Interviewer: The target is UPF0235 protein YggU.

Target sequence: MNAVTVNDDGLVLRLYIQPKASRDSIVGLHGDEVKVAITAPPVDGQANSHLVKFLGKQFRVAKSQVVIEKGELGRHKQIKIINPQQIPPEIAALIN

Starting minibinder sequence: SMTENERALIRYLRRQMKAAAKTREGAKRQLDYLRNLYAASGREEEMIKEELPEEIRALERAAQ

Folding the sequences together gives this model.
């Protein structure tokens, strides 16, 4: 399966989340997922809201346009970005 | 030939490059964006240079 899928209204991302990192970043491919490092601790609600805020900034969309579709409680997540206004180069590089 | 996802990427990049070329600062940021993308994907570098040569030249002119 692809780490990044383009569909009609946005992007679907398969992510591996690394919490408690020194900084927030989109790292790159990690297996068949995109590794995303976040500074938040690995506590469900806190990490998820931090991730949504971070991705919203990266793709220049509102938090409501960042939808956790699968993996709410785990480090492996499927996330939809609705109508991204920008695509980080690390993500654009994985579109095929 | 390009996949549908790659065609979508090219359409997105064309729009971004045209908008960015309107100012020197926008053009510089977009050229840096492309440099980062190329470092991550040589295949996409090849595709972008083949599909969007005029847009790249416009960025280069605007960034001077």
């Amino acid at each position: 399966m692809n780490a990044v899928t383009v569909n009609d209204d946005g992007l679907v991302l398969r992510l591996y989340i690394q919490p408690k990192a020194s900084r927030d970043s989109i790292v790159g491919l990690h297996g068949d997922e995109v590794k995303v490092a976040i500074t938040a601790p690995p506590v469900d609600g806190q990490a998820n809201s931090h991730l949504v805020k971070f991705l919203g900034k990266q793709f220049r969309v509102a938090k409501s346009q960042v939808v956790i579709e699968k993996g709410e409680l785990g480090r492996h997540k499927q996330i939809k970005i609705i109508n991204p206004q920008q695509i980080p180069p690390e993500i654009a590089a994985l579109i095929n | 030939s390009m996949t549908e996802n790659e065609r979508a990427l090219i359409r997105y990049l064309r729009r971004q490059m045209k908008a960015a070329a309107k100012t020197r600062e926008g053009a510089k940021r977009q050229l840096d964006y492309l440099r980062n993308l190329y470092a991550a994907s040589g295949r996409e570098e090849e595709m972008i240079k083949e599909e969007l040569p005029e847009e790249i030249r416009a960025l280069e002119r605007a960034a001077q």

Designer: Every structure and outcome here is a computed prediction, not a laboratory measurement.

Interviewer: The first mutant is L9F, in the binder's first helix, where leucine rests against the target's I95. How does it fare?

Designer: It is predicted to bind far better and becomes the working design. F9 keeps target I95 and also reaches I87 and A92, so the larger ring probably fills this hydrophobic patch more fully. Nearby contacts shift too: binder T3 and N5 gain hydrogen bonds to the target's backbone, while binder Y12 loses its bond to I87.

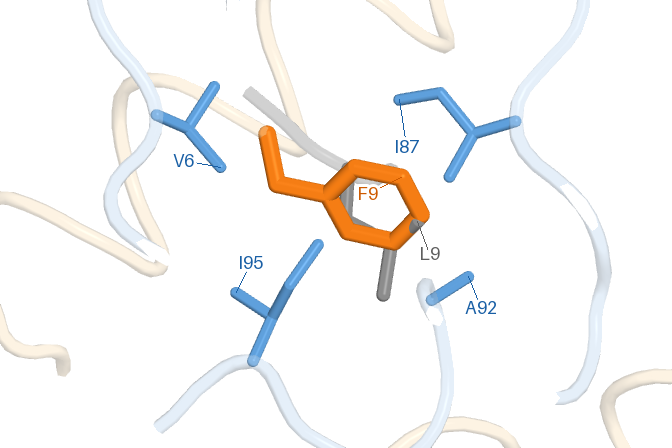
L9F with target V6, I87, A92 and I95, showing the old side chain in gray, the new one in orange and target residues in blue. Here and below, any dashes link polar atoms that lie close in one sampled model; some don't hold up in repeat predictions, and the text doesn't count them.

Interviewer: Binder Y12 now lies against target P84 and I87 and hydrogen-bonds to the P84 backbone. What does Y12F do?

Designer: That mutant is far inferior by the score. F12 touches target V6, G10, L11, P84 and I87, but without the hydroxyl the hydrogen bond is gone. Broader packing apparently cannot replace that polar anchor.

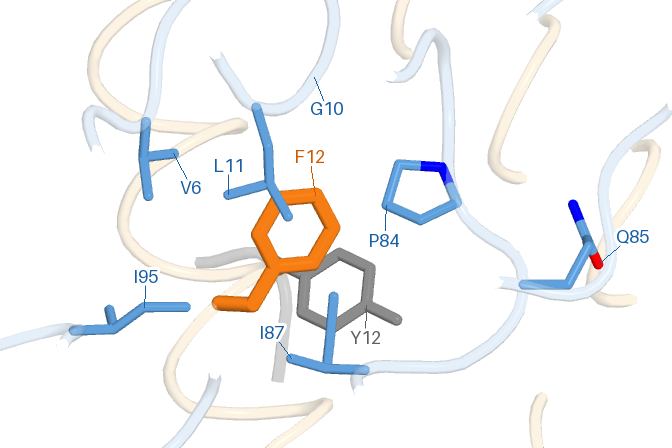
Y12F with target V6, G10, L11, P84 and I87.

Interviewer: And S41Y, in a binder loop where serine touches target A93?

Designer: It is predicted to bind worse, so serine stays. Tyrosine still meets only A93, and binder N36 loses its contact with target P89. The extra bulk may disturb the neighboring fit without finding a new partner.

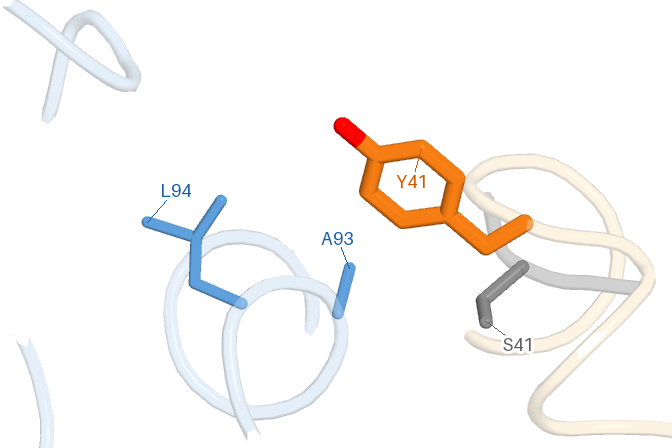
S41Y with target A93 and L94.

Interviewer: Binder N5, in the first helix, touches target T5 and hydrogen-bonds to the backbone of V4, V6 and N96. What happens with N5V?

Designer: Predicted binding is far worse. The binder adopts a different pose, with V5 against target Q86. Valine's side chain cannot form hydrogen bonds, which suggests that the asparagine amide holds the binder in register by linking both ends of the target chain.

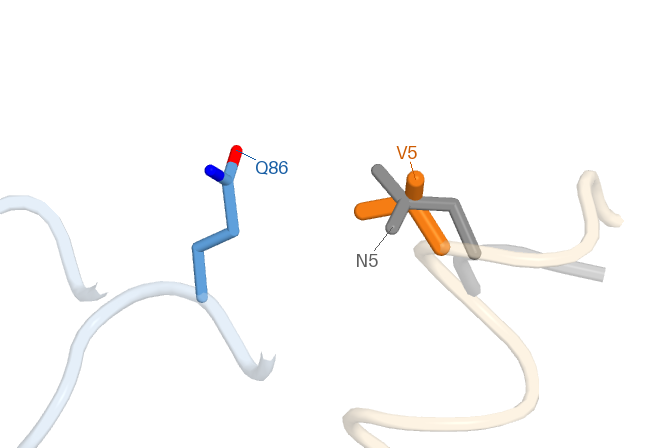
N5V with target Q86, the old binder laid onto the new pose.

Interviewer: Next come E6H and A8D together, in the same helix. E6 contacts target N96, and A8 sits against target V6.

Designer: By the score, the pair is far inferior, and the binder can no longer be placed reliably. A charged aspartate beside hydrophobic V6 is a plausible cause, but the effects of the two replacements cannot be separated.

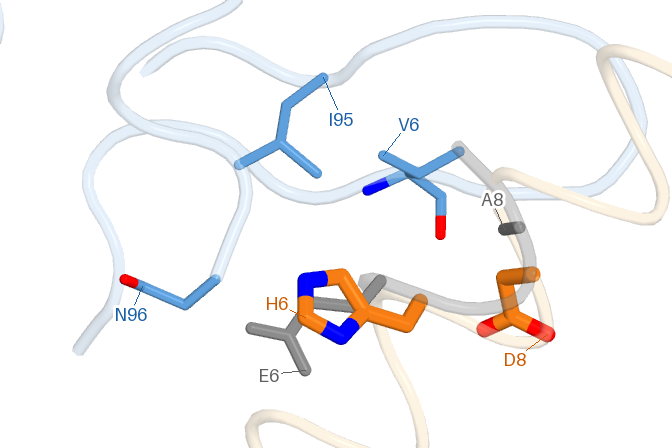
E6H and A8D with target V6, I95 and N96.

Interviewer: What about Y12W with N36R? Y12 has its bond to target P84 and its packing against P84 and I87, while N36, in the second helix, touches target P89.

Designer: This mutant is predicted to bind better, and both replacements enter the working design. W12 keeps the bond to the P84 backbone and lies against target Q86 and I87. R36 only grazes P89, and binder A8 gains contact with target N7. Tryptophan, like tyrosine and unlike phenylalanine, combines a ring with a hydrogen-bond donor. That may be what this site needs, though neither replacement can take sole credit.

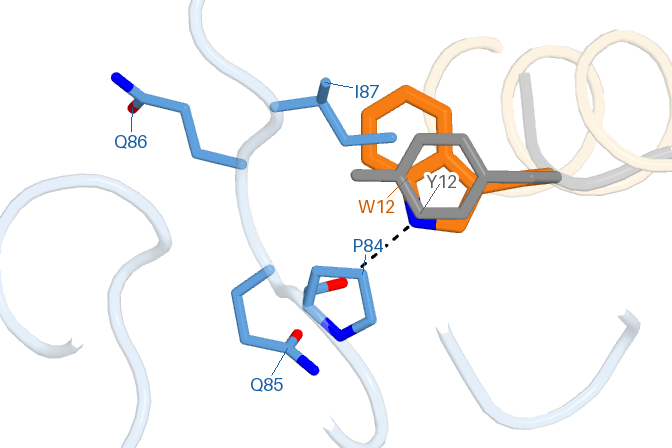
Y12W with target P84, Q85, Q86 and I87.

Interviewer: Binder R15, in the first helix, just brushes target D8. How does R15K compare?

Designer: The two are about level by the score, and arginine stays. K15 makes no lasting target contact, so that marginal touch seems dispensable, at least when the positive charge is kept.

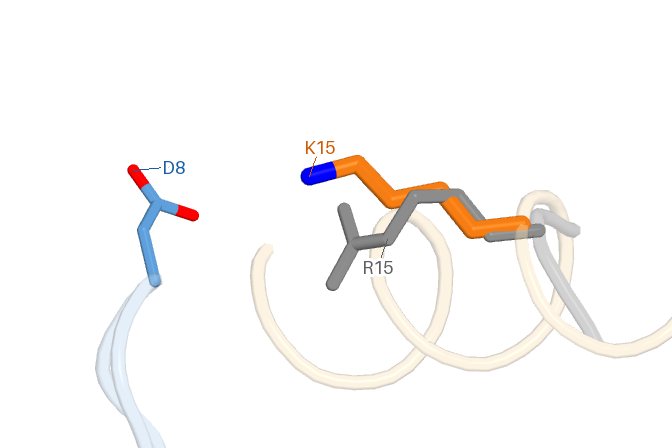
R15K with target D8.

Interviewer: Now take F9Y with L37K. F9 sits among target I87, A92 and I95, and L37, in the second helix, also meets A92.

Designer: Together they are predicted to bind far worse, and no dependable pose emerges. Putting a hydroxyl and a charge into a hydrophobic contact probably carries a cost for stripping away their water. Either or both could be responsible.

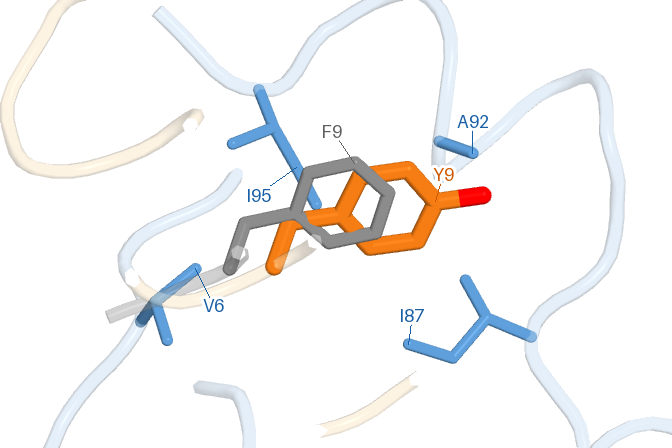
F9Y with target V6, I87, A92 and I95.

Interviewer: In the binder's third helix, E44 rests on target A93. What comes of E44H?

Designer: Predicted binding is essentially unchanged, so it is not carried forward. H44 keeps the A93 contact and adds hydrogen bonds to the backbone of target A92 and I95. The contacts do not explain why these bring no gain.

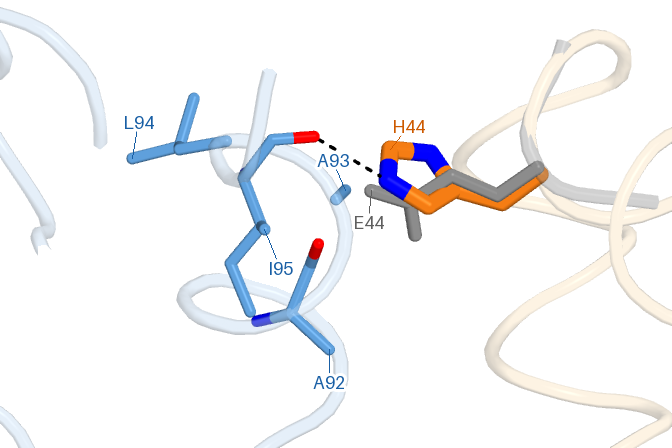
E44H with target A92, A93, L94 and I95.

Interviewer: Back at binder R15, with its glancing contact to target D8, what does R15H do?

Designer: It is far inferior by the score. H15 has no stable target contact, but neither does the tolerated lysine, so contacts cannot account for the difference. Histidine is mostly uncharged and less favorable in a helix, and either property might matter.

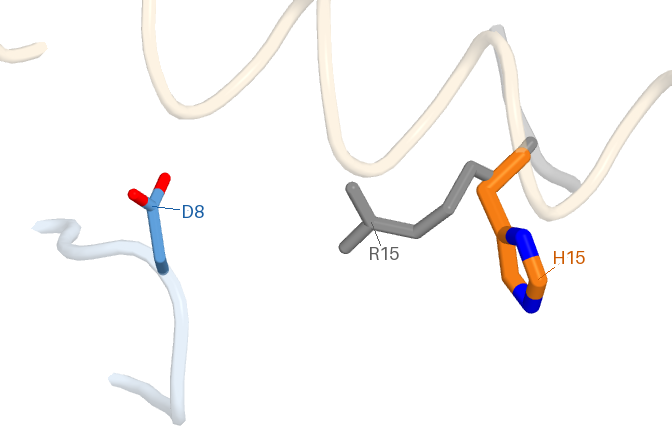
R15H with target D8.

Interviewer: And E44L, replacing the glutamate that lies against target A93?

Designer: This one is superior by the score and becomes the working design. L44 settles against target A92, binder L37 shifts from A92 to P89, and binder A40 also reaches P89. A nonpolar side chain probably suits this surface of alanines and proline better than glutamate or histidine does.

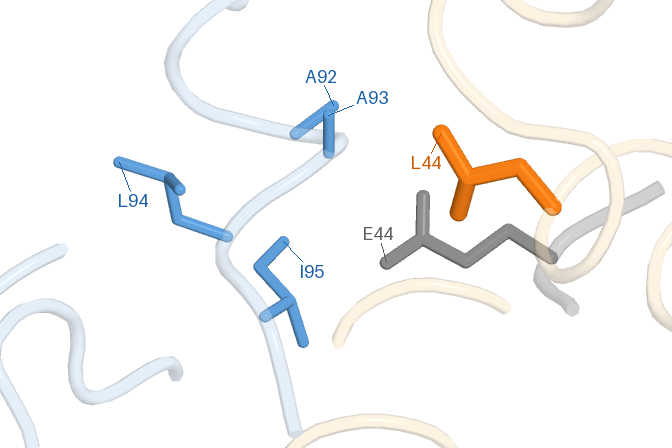
E44L with target A92, A93, L94 and I95.

Interviewer: E55Y changes a residue in the binder's fourth helix that has no consistent contact with the target. What is the result?

Designer: It is predicted to bind about as well, and E55 is retained. Tyrosine does not engage the target either, presumably because this position lies outside the interface.

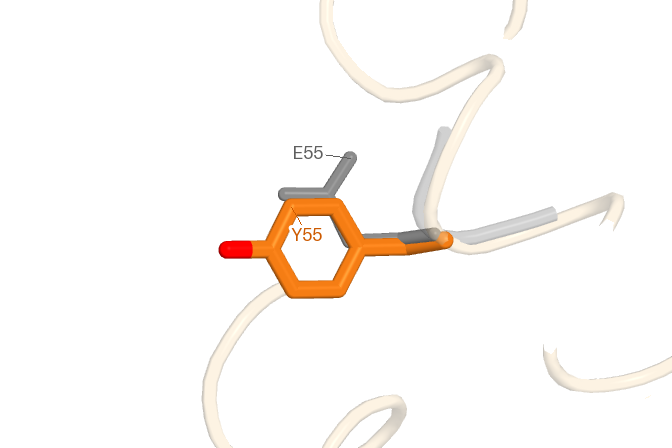
E55Y, with no target residue close enough to be drawn.

Interviewer: Binder E6 now only skims target I95 and N96. How about E6Q?

Designer: The score hardly moves, so the working design stands. Q6 rests against N96, and the negative charge appears to be unnecessary here.

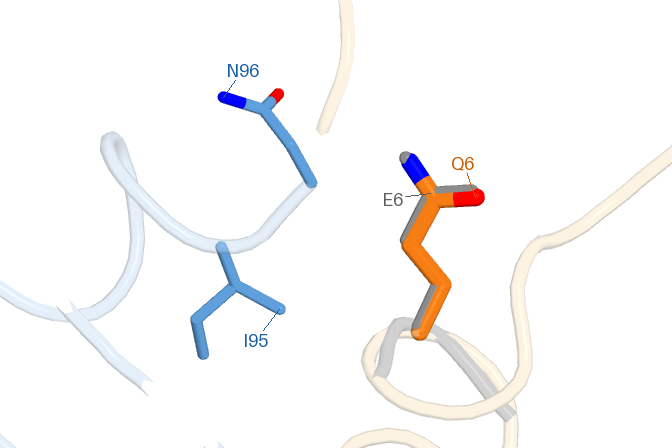
E6Q with target I95 and N96.

Interviewer: Q16, in the binder's first helix, lightly touches target P84 and Q85. What does Q16T give?

Designer: It is roughly a tie by the score, and glutamine stays. The shorter threonine has no persistent target contact, suggesting that those peripheral touches contribute little.

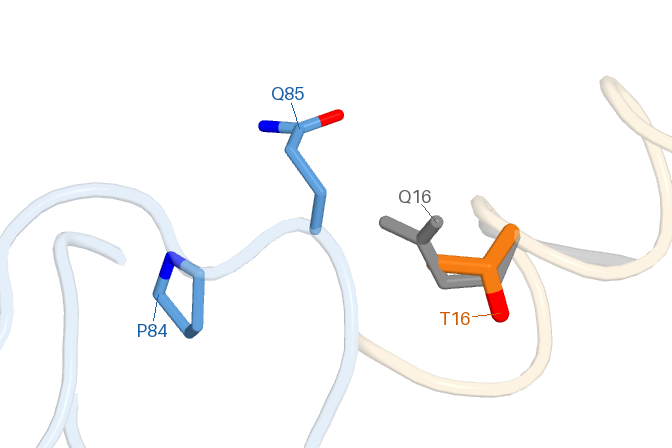
Q16T with target P84 and Q85.

Interviewer: Another mutant combines Q16N, at that same spot beside P84 and Q85, with L44E, where leucine contacts target A92.

Designer: It is predicted to bind worse. N16 grazes target Q85 and E44 returns to A93. Binder N5 gains a contact with target I95, and binder R43 hydrogen-bonds to the I95 backbone. Losing leucine is the likely cost, given the result for E44L alone, although Q16N may contribute.

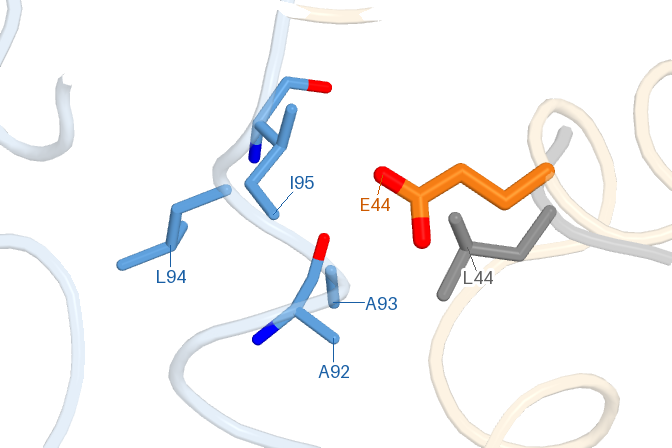
L44E with target A92, A93, L94 and I95.

Interviewer: What of F9M with L37E? F9 contacts target I87, A92 and I95, and L37 now leans on target P89.

Designer: The combination is far inferior by the score, and the binder's placement becomes uncertain. Flexible methionine may fill the patch less well than a ring, and glutamate would bring a charge to a nonpolar surface. Neither effect is isolated.

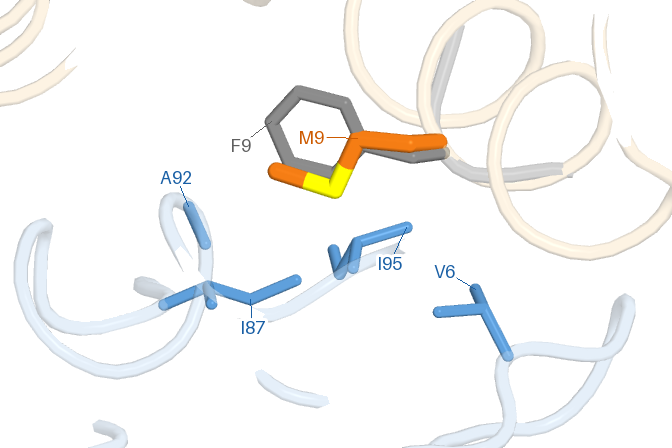
F9M with target V6, I87, A92 and I95, the mutant laid onto the earlier design's pose.

Interviewer: In the binder's second helix, Y33 hydrogen-bonds to the backbone of target I87 and lies against I87 and P89. R36 also rests on P89. How do Y33E and R36W fare together?

Designer: They are predicted to bind far worse. E33 touches only target Q86, and W36 finds no stable partner. Binder F9 trades target A92 for V6, W12 touches target P84 but loses its bond there, and N5 loses target T5, while R15 gains a bond to the backbone of target D8. Removing the tyrosine plausibly unsettles the interface, but R36W may share the blame.

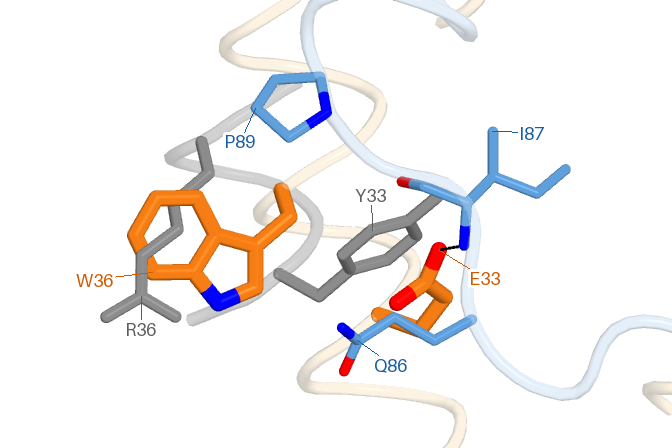
Y33E and R36W with target Q86, I87 and P89.

Interviewer: And R36E alone, reversing the charge of that residue against target P89?

Designer: Predicted binding is about the same, so arginine remains. E36 still lies against P89, which suggests that the side chain's aliphatic stem makes the contact and its charge matters little.

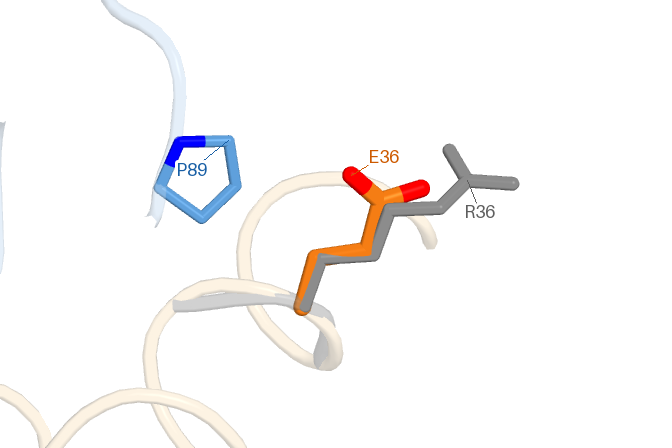
R36E with target P89.

Interviewer: Which design is best overall?

Designer: The one carrying L9F, Y12W, N36R and E44L. It is far superior to the start by the score, and its interface is predicted with confidence.

Final sequence: SMTENERAFIRWLRRQMKAAAKTREGAKRQLDYLRRLYAASGRLEEMIKEELPEEIRALERAAQ

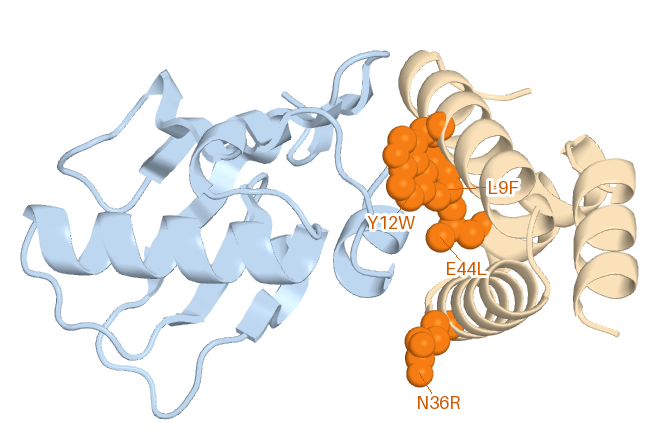
The whole final complex, with the target pale blue, the binder pale orange and the side chains that differ from the start as orange spheres.

Interviewer: What does this target want from a binder?

Designer: The predictions favor hydrophobic cover over target I87, P89, A92 and I95, held in place by hydrogen bonds to the target's backbone. On the binder, that means phenylalanine at position 9 and leucine at 44, with nonpolar L37 and A40 against P89. It also means an asparagine amide at 5 to engage target V4, V6 and N96, an aromatic donor at 12 for P84, and probably tyrosine at 33 for I87. At the edges, binder T3 bonds to target N96 and binder R11 forms a salt bridge with target D8, though neither is tested by replacement.

They disfavor removing the hydrogen-bonding groups at binder positions 5 and 12, a bulky ring in place of serine at 41, and histidine at 15, where arginine or lysine serves. The paired mutants also caution against charges at 8, 33 and 37. Positions 6, 16, 36 and 55 tolerate the single replacements tried, with no predicted gain.